User: A lone tryptophan sits in a helix of this target, a C-X-C motif chemokine from Sauria, and a nanobody is modelled against the surface around it.

Target: MNGKLVAVLALFLISAAMSQGRTLARMGMELRCQCIATHSKFIPPRNIQDVKLTQSGPHCKNVEVIATLKDGKEVCLDPTAPWVQVIIKAILAK

Starting nanobody: QVQLVESGGGLVQAGASLRLSCAASGSINEDGLLQVGWYRQAPGKQRELVAAIITGLGIINYADSVKGRFTISRDRAKNMVYLQMNSLKPEDTAVYYCNFKQVRDDEEYDSWGQGTQVTVSS

A model of the two together, with the target as the first chain:
């Protein structure tokens, strides 16, 4: 009786650990992406101090475009926006 | 609309220098993303980028074939864009076009000049 209960409980604990392991792996992939959301509205270049392009990799499949504004705030730009694509192409052509 | 007029082309020998000028007039939206640049087209070939500036961001691009020889610059007060071409080669022979690309949100406005001929003889 106790051996069967321990075996069933061990199977639940193993299954829960395996499920949490897969969740943590997906969270780890998402945690390496710096951008949770992106900004598509045009930002005038006079308000931008710098733009950093981060290429995709094993843990973040998205290209990330991060602008540092003159006030020090960082904004993730939408890589699909036409005005952002002009900036991406210019950075990559360097 | 922006109107562009190129000047400074001509016939020169290999190793010489030329300075191309582009005079811009009309409505220039400096609040937008403005790319100013030079393209060239040789006979039977496609138009190619030579040099470009994205204003306000400090990004300057050159074609690999001209790096170290050509310099793009802009005089915003005079609405002029320049291309200093040093150590010219016969393969630099082309019609050179000035281009202003203005981008704001989903709108893109391209303006092109009529072109100026550059011919480099051996």
């Amino acid at each position: 009786m106790n051996g069967k209960l321990v075996a069933v409980l061990a199977l639940f604990l193993i299954s829960a650990a395996m499920s949490q392991g897969r969740t943590l792996a997906r969270m780890g992939m998402e945690l390496r992406c710096q951008c949770i959301a992106t900004h598509s509205k045009f930002i005038p270049p006079r308000n931008i101090q710098d733009v950093k392009l981060t290429q995709s990799g094993p843990h973040c499949k998205n290209v990330e475009v991060i602008a540092t504004l003159k006030d020090g705030k960082e904004v993730c730009l939408d890589p699909t926006a036409p005005w952002v694509q002009v900036i991406i192409k210019a950075i990559l052509a360097k | 609309q922006v109107q562009l007029v190129e000047s400074g082309g001509g016939l020169v020998q290999a190793g010489a220098s030329l300075r191309l000028s582009c005079a811009a007039s009309g409505s220039i939206n400096e609040d937008g993303l403005l790319q100013v640049g030079w393209y060239r087209q040789a006979p039977g070939k496609q138009r190619e980028l030579v040099a470009a500036i994205i204003t306000g961001l400090g990004i300057i691009n050159y074609a690999d074939s001209v790096k170290g020889r050509f310099t793009i610059s802009r005089d915003r007060a005079k609405n002029m864009v320049y291309l200093q071409m040093n150590s010219l080669k016969p393969e630099d022979t082309a019609v050179y076009y000035c281009n202003f690309k203005q981008v704001r949100d989903d709108e893109e406005y391209d303006s092109w000049g009529q072109g100026t001929q550059v011919t480099v003889s051996s």

How does the nanobody sit?

Model: All structures and outcomes here are computed rather than measured, so real binding may differ. Numbering is sequential along each chain, with no antibody scheme. The nanobody's CDR1 and CDR2 cover a largely hydrophobic patch that includes target Pro45, Val86, Ile87 and Ala90, while CDR3 reaches the target's tryptophan, Trp83, and a loop bearing Phe42.

User: Is predicted binding lower or higher after changing the nanobody's Asp31 to Glu and Asn61 to Tyr?

Model: Higher, so both carry forward into the running best. In CDR1, Glu31 keeps the salt bridge to target Arg46. In CDR2, Asn61 hydrogen-bonds to the backbone of target Ala90 and touches Ala93; Tyr61 gives up the bond but lays its ring against target Lys89, Ala90 and Ala93. The pose also shifts: binder Leu33 loses hydrophobic contacts, while its neighbor Leu34 meets target Trp83, Val86 and Ile87. Neither change can be credited alone.

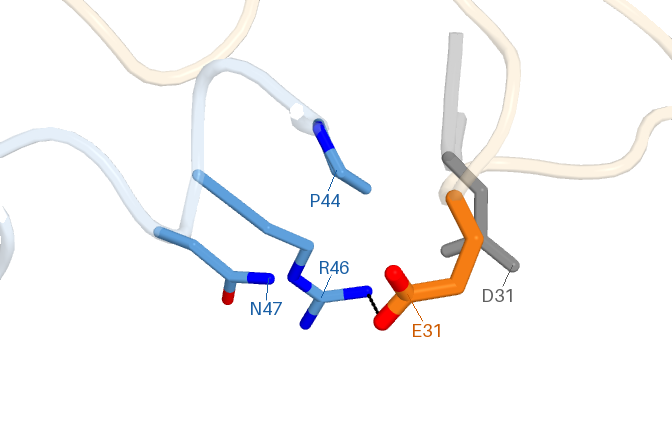
Asp31 to Glu, with the old side chain gray, the new one orange, and target Pro44, Arg46 and Asn47 blue. In every panel, a dashed line is a polar contact in that particular model; the text counts only contacts that most of the models share.

User: Can the Lys101 to Arg variant out-bind the running best?

Model: No, it is predicted to fall short. Lys101, in CDR3, rests against target Val86. Arginine only grazes it, and binder Leu34 loses target Ile87. The charge is unchanged, so lysine's slimmer shape probably suits this spot better.

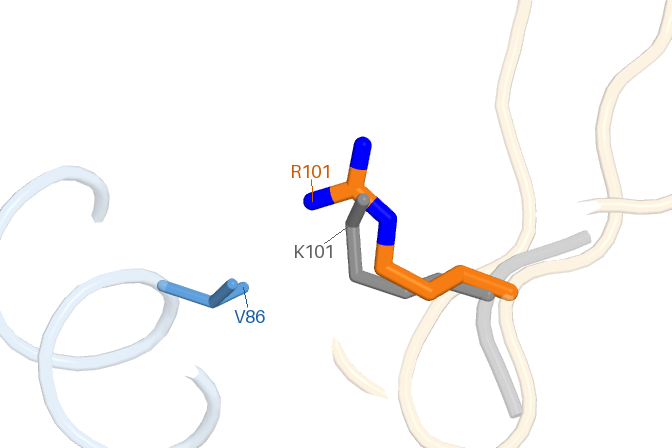
Lys101 to Arg, with target Val86.

User: Is binding better after Lys101 to Glu, or not?

Model: Not. It is predicted to be far worse, with no reliable placement on the target. Glutamate is shorter and negative, and plausibly a poor substitute for lysine's hydrocarbon stem beside target Val86. Lys101 stays.

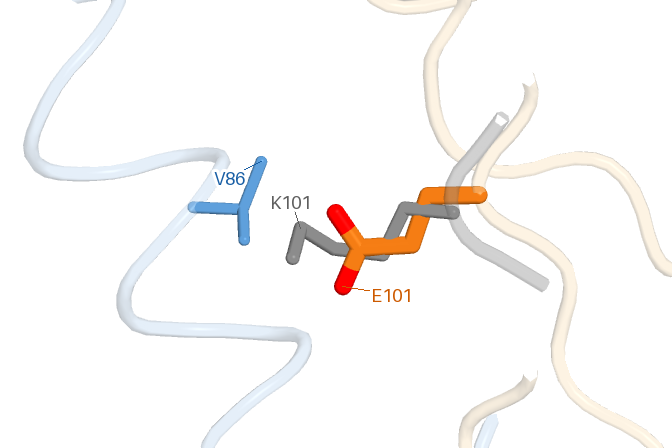
Lys101 to Glu, beside target Val86.

User: Which better describes the variant with Ile54 to Gln and Asp106 to Glu: a stronger binder than the running best, or a weaker one?

Model: A much weaker one in the prediction, and its position is uncertain. In the running best, CDR2's Ile54 contacts target Ala90, while CDR3's Asp106 lies against target Lys41 and hydrogen-bonds to the backbone of Phe42. A polar amide may suit the helix poorly, or the longer acid may misplace that bond.

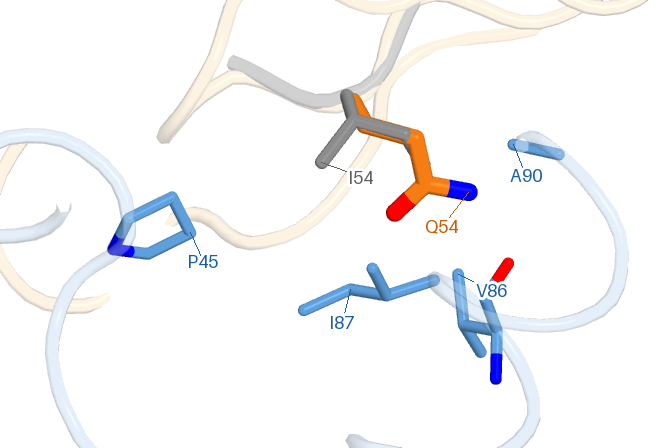
Ile54 to Gln, overlaid on the earlier pose, with target Pro45, Val86, Ile87 and Ala90.

User: Were the binder to carry Glu31 to Asp and Glu108 to Arg, how would it fare?

Model: Likely far worse than the running best, with no dependable pose. Glu31 pairs with target Arg46, and CDR3's Glu108 touches target Pro82 and hydrogen-bonds to the backbone of Trp83. Aspartate makes the Arg46 bridge in the starting design, so suspicion leans toward Arg108, which cannot accept a hydrogen bond as glutamate does. The variant does not isolate it, though.

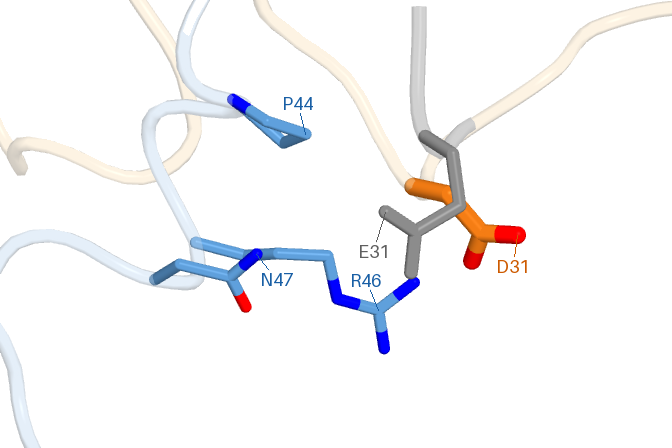
Glu31 to Asp, overlaid on the earlier pose, with target Pro44, Arg46 and Asn47.

User: True or false: Thr55 to Glu with Leu57 to Glu strengthens binding.

Model: False; predicted binding gets much weaker, and no convincing complex emerges. Both sit in CDR2. Thr55 only skims target Pro45 and Arg46, but Leu57 nestles among target Pro45, Ile48, Val51 and Ile87. Burying a charge there is probably costly, although Glu55 may contribute.

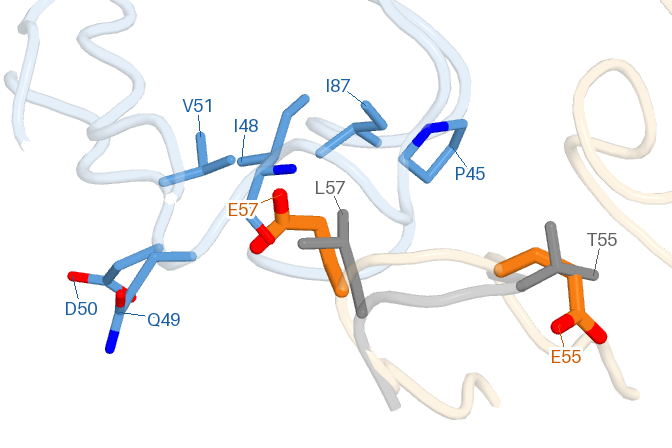
Leu57 to Glu and Thr55 to Glu, overlaid on the earlier pose, with target residues including Pro45, Ile48, Val51 and Ile87.

User: Does Asp106 to Ala alone leave binding lower or higher?

Model: Lower, by the prediction, and the pose becomes doubtful. Alanine's methyl group cannot reproduce aspartate's hydrogen bond to the backbone of target Phe42 and offers little surface to target Lys41. It may simply be too small to engage this loop.

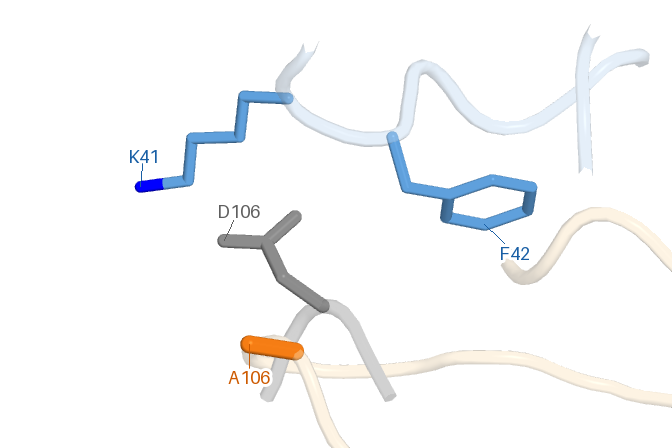
Asp106 to Ala, overlaid on the earlier pose, with target Lys41 and Phe42.

User: Can the Val103 to Leu variant beat the running best?

Model: No, it is expected to fall far short, without a trustworthy pose. Val103, in CDR3, leans on target Phe42. Leucine is also hydrophobic, so the old contact does not explain the loss; its different branching may fit poorly.

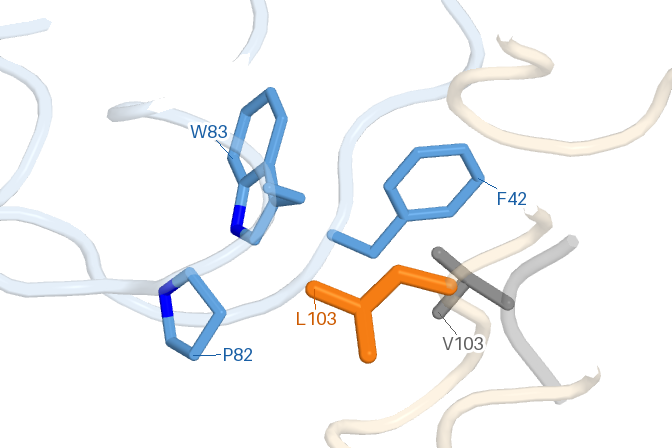
Val103 to Leu, overlaid on the earlier pose, with target Phe42, Pro82 and Trp83.

User: Is binding better after Val103 to Phe and Asp106 to Tyr, or not?

Model: Better, yes, by a large predicted margin, and both join the running best. Where valine reaches only target Phe42, Phe103 also meets Pro82 and Trp83, suggesting that a flat ring suits these cyclic neighbors. Tyr106 lacks aspartate's backbone bond but lies along target Ser40 and Lys41.

Elsewhere, binder Asp105 gains a salt bridge to target Lys41, and binder Leu49 reaches target Lys89. Binder Leu57, Lys101 and Glu108 let go of target Pro45, Val86 and Pro82, respectively. The credit belongs to the pair.

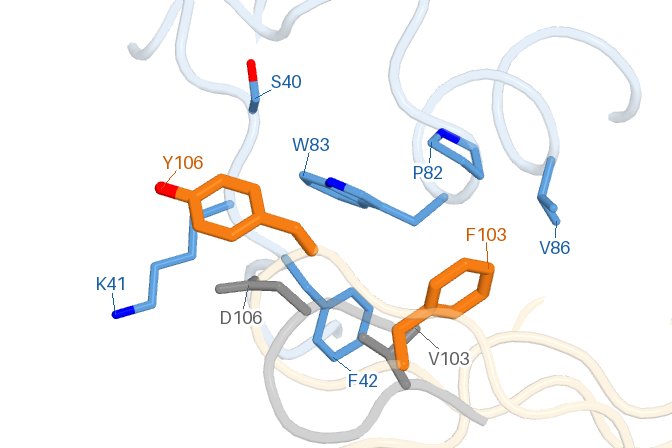
Val103 to Phe and Asp106 to Tyr, with target Ser40, Lys41, Phe42, Pro82, Trp83 and Val86.

User: Is the Glu31 to Ile variant a stronger binder than the running best, or a weaker one?

Model: A far weaker one, as modelled. Glu31 lies against target Arg46 and forms a salt bridge with it, whereas Ile31 keeps no consistent contact with the target. The position appears to need a negative charge.

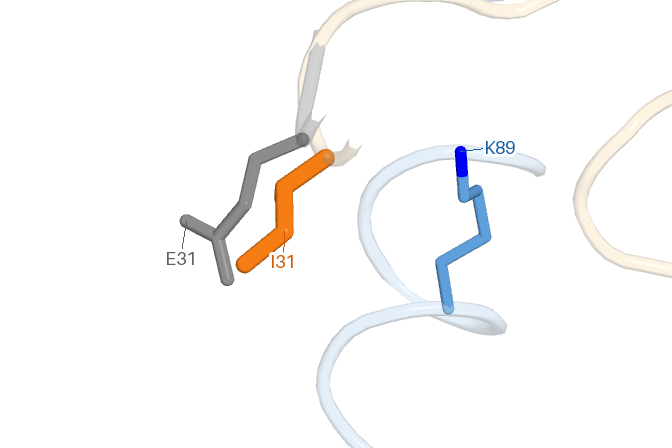
Glu31 to Ile, with the old binder overlaid on the new pose and target Lys89 shown.

User: How would the binder fare with Glu31 to Thr and Tyr61 to Met?

Model: Likely much worse, with no secure placement. Threonine cannot form Glu31's salt bridge to target Arg46, and flexible methionine replaces the ring lying on target Lys89 and Ala93. Given the isoleucine result, losing the acid could be enough, so methionine's own effect is unclear.

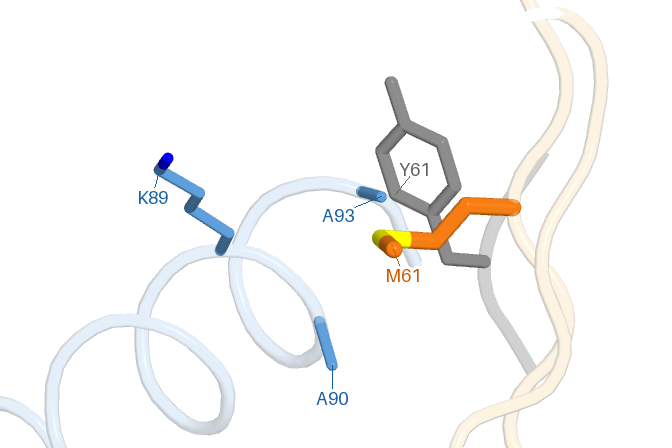
Tyr61 to Met, with target Lys89, Ala90 and Ala93.

User: True or false: Phe103 to Ala strengthens binding.

Model: False; expected binding drops sharply and the pose is unresolved. A methyl group cannot span target Phe42, Pro82 and Trp83 as the ring does. This single change shows that the running best depends on Phe103, and leucine's earlier result suggests that shape matters as well as hydrophobicity.

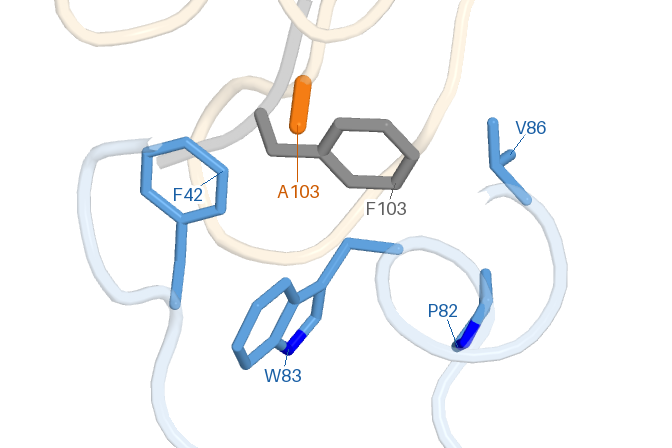
Phe103 to Ala, with target Phe42, Pro82, Trp83 and Val86.

User: Is binding lower or higher after Tyr61 to Leu and Tyr106 to Gly?

Model: Lower, in the model. Leu61 touches target Ala90 in place of Lys89 and Ala93, and Gly106, having no side chain, leaves target Ser40 and Lys41. Binder Leu49 and Asp105 lose packing against target Lys89 and Lys41, respectively, and framework Lys67 loses a hydrogen bond to the backbone of target Ala93. Both edges of the interface seem to loosen, though the two effects cannot be separated.

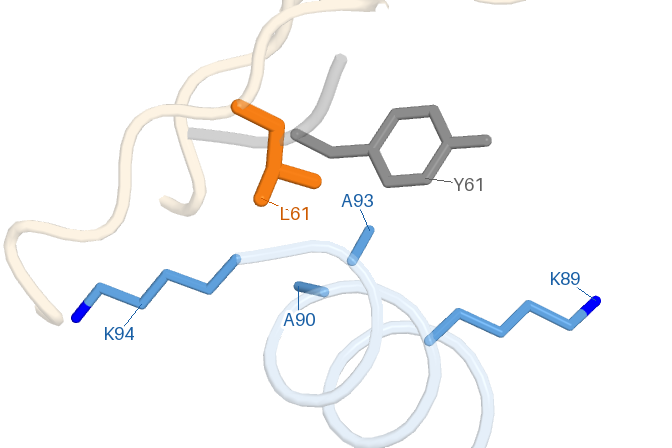
Tyr61 to Leu, with target Lys89, Ala90, Ala93 and Lys94.

User: Can the Leu34 to Ser variant out-bind the running best?

Model: No, it is predicted to trail far behind, with no clear docking position. Leu34 sits at the center of the interface, against target Phe42, Trp83, Val86 and Ile87. Small, polar serine would presumably leave that hydrophobic hollow unfilled.

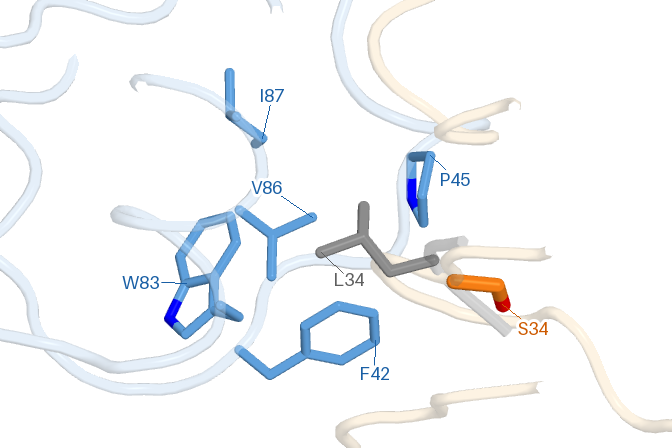
Leu34 to Ser, overlaid on the earlier pose, with target Phe42, Pro45, Trp83, Val86 and Ile87.

User: Is binding better after Gly32 to Asp, or not?

Model: Better, the prediction says, so Asp32 joins the running best. Both glycine and aspartate at this CDR1 position merely brush target Phe42. Binder Tyr61 gains target Lys94, while binder Leu49 loses target Lys89 and binder Leu57 loses target Ile87. These contacts do not explain the gain. Aspartate might stiffen the loop or complement the site's positive charge.

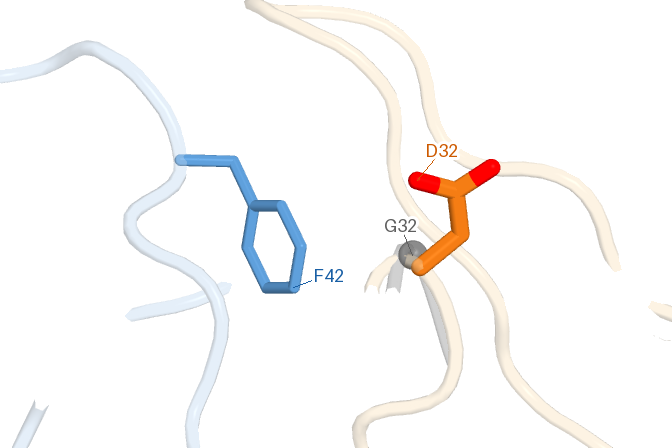
Gly32 to Asp, with target Phe42.

User: Which describes the variant with Asp32 to Val and Asp105 to Trp: stronger than the running best, or weaker?

Model: Much weaker in the prediction, and no credible pose forms. Asp32 has little direct contact to lose, but CDR3's Asp105 packs and pairs its charge with target Lys41, and shares a backbone-to-backbone hydrogen bond with target Phe42. Tryptophan removes the charge, and its bulk may displace that backbone. Val32 could also undo whatever aspartate contributes.

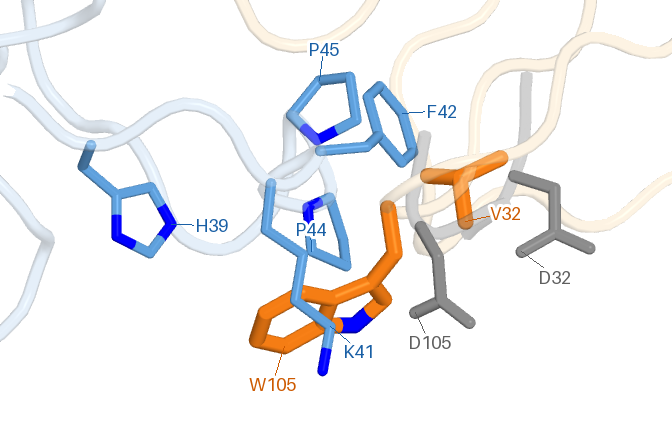
Asp105 to Trp and Asp32 to Val, overlaid on the earlier pose, with target His39, Lys41, Phe42, Pro44 and Pro45.

User: Which design comes out best overall?

Model: The one carrying Asp31 to Glu, Gly32 to Asp, Asn61 to Tyr, Val103 to Phe and Asp106 to Tyr. It is predicted to bind far better than the start, and its interface is modelled with confidence.

Sequence: QVQLVESGGGLVQAGASLRLSCAASGSINEEDLLQVGWYRQAPGKQRELVAAIITGLGIIYYADSVKGRFTISRDRAKNMVYLQMNSLKPEDTAVYYCNFKQFRDYEEYDSWGQGTQVTVSS

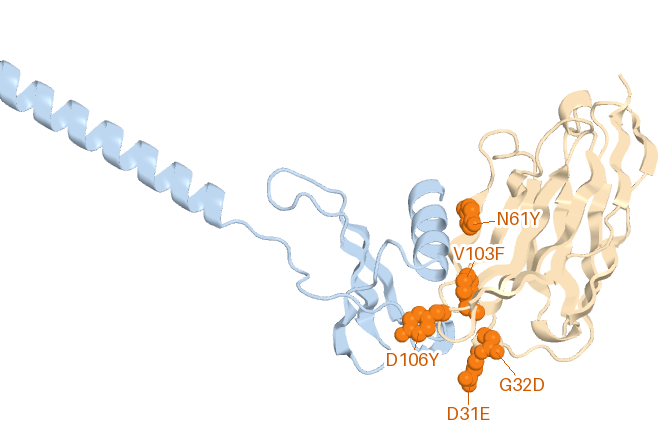
The whole final complex, with the target pale blue, the nanobody pale orange, and side chains that differ from the start as orange spheres.

User: What does this target want from a binder?

Model: The predictions favor a well-fitted hydrophobic center, with binder Leu34 and aromatic Phe103 against target Phe42, Trp83 and Val86. Binder Ile54, Leu57 and Ile59 extend that surface to target Ile48 and Ala90. At the rim they favor acids, with binder Glu31 facing target Arg46 and binder Asp105 facing target Lys41; binder Asp32 helps for less clear reasons. Binder Tyr61 covers the helix from target Lys89 to Lys94, and binder Tyr106 covers target Ser40 and Lys41. The evidence for Ile54, Leu57, Asp105 and both tyrosines rests on paired changes, and Ile59 is untested.

The predictions disfavor shrinking the central side chains, putting polar groups on the hydrophobic patch, and removing the acids that meet the target's positive charges. Even conservative changes such as Lys101 to Arg or Val103 to Leu lower predicted binding, so a side chain probably needs to match this site in shape as well as chemistry.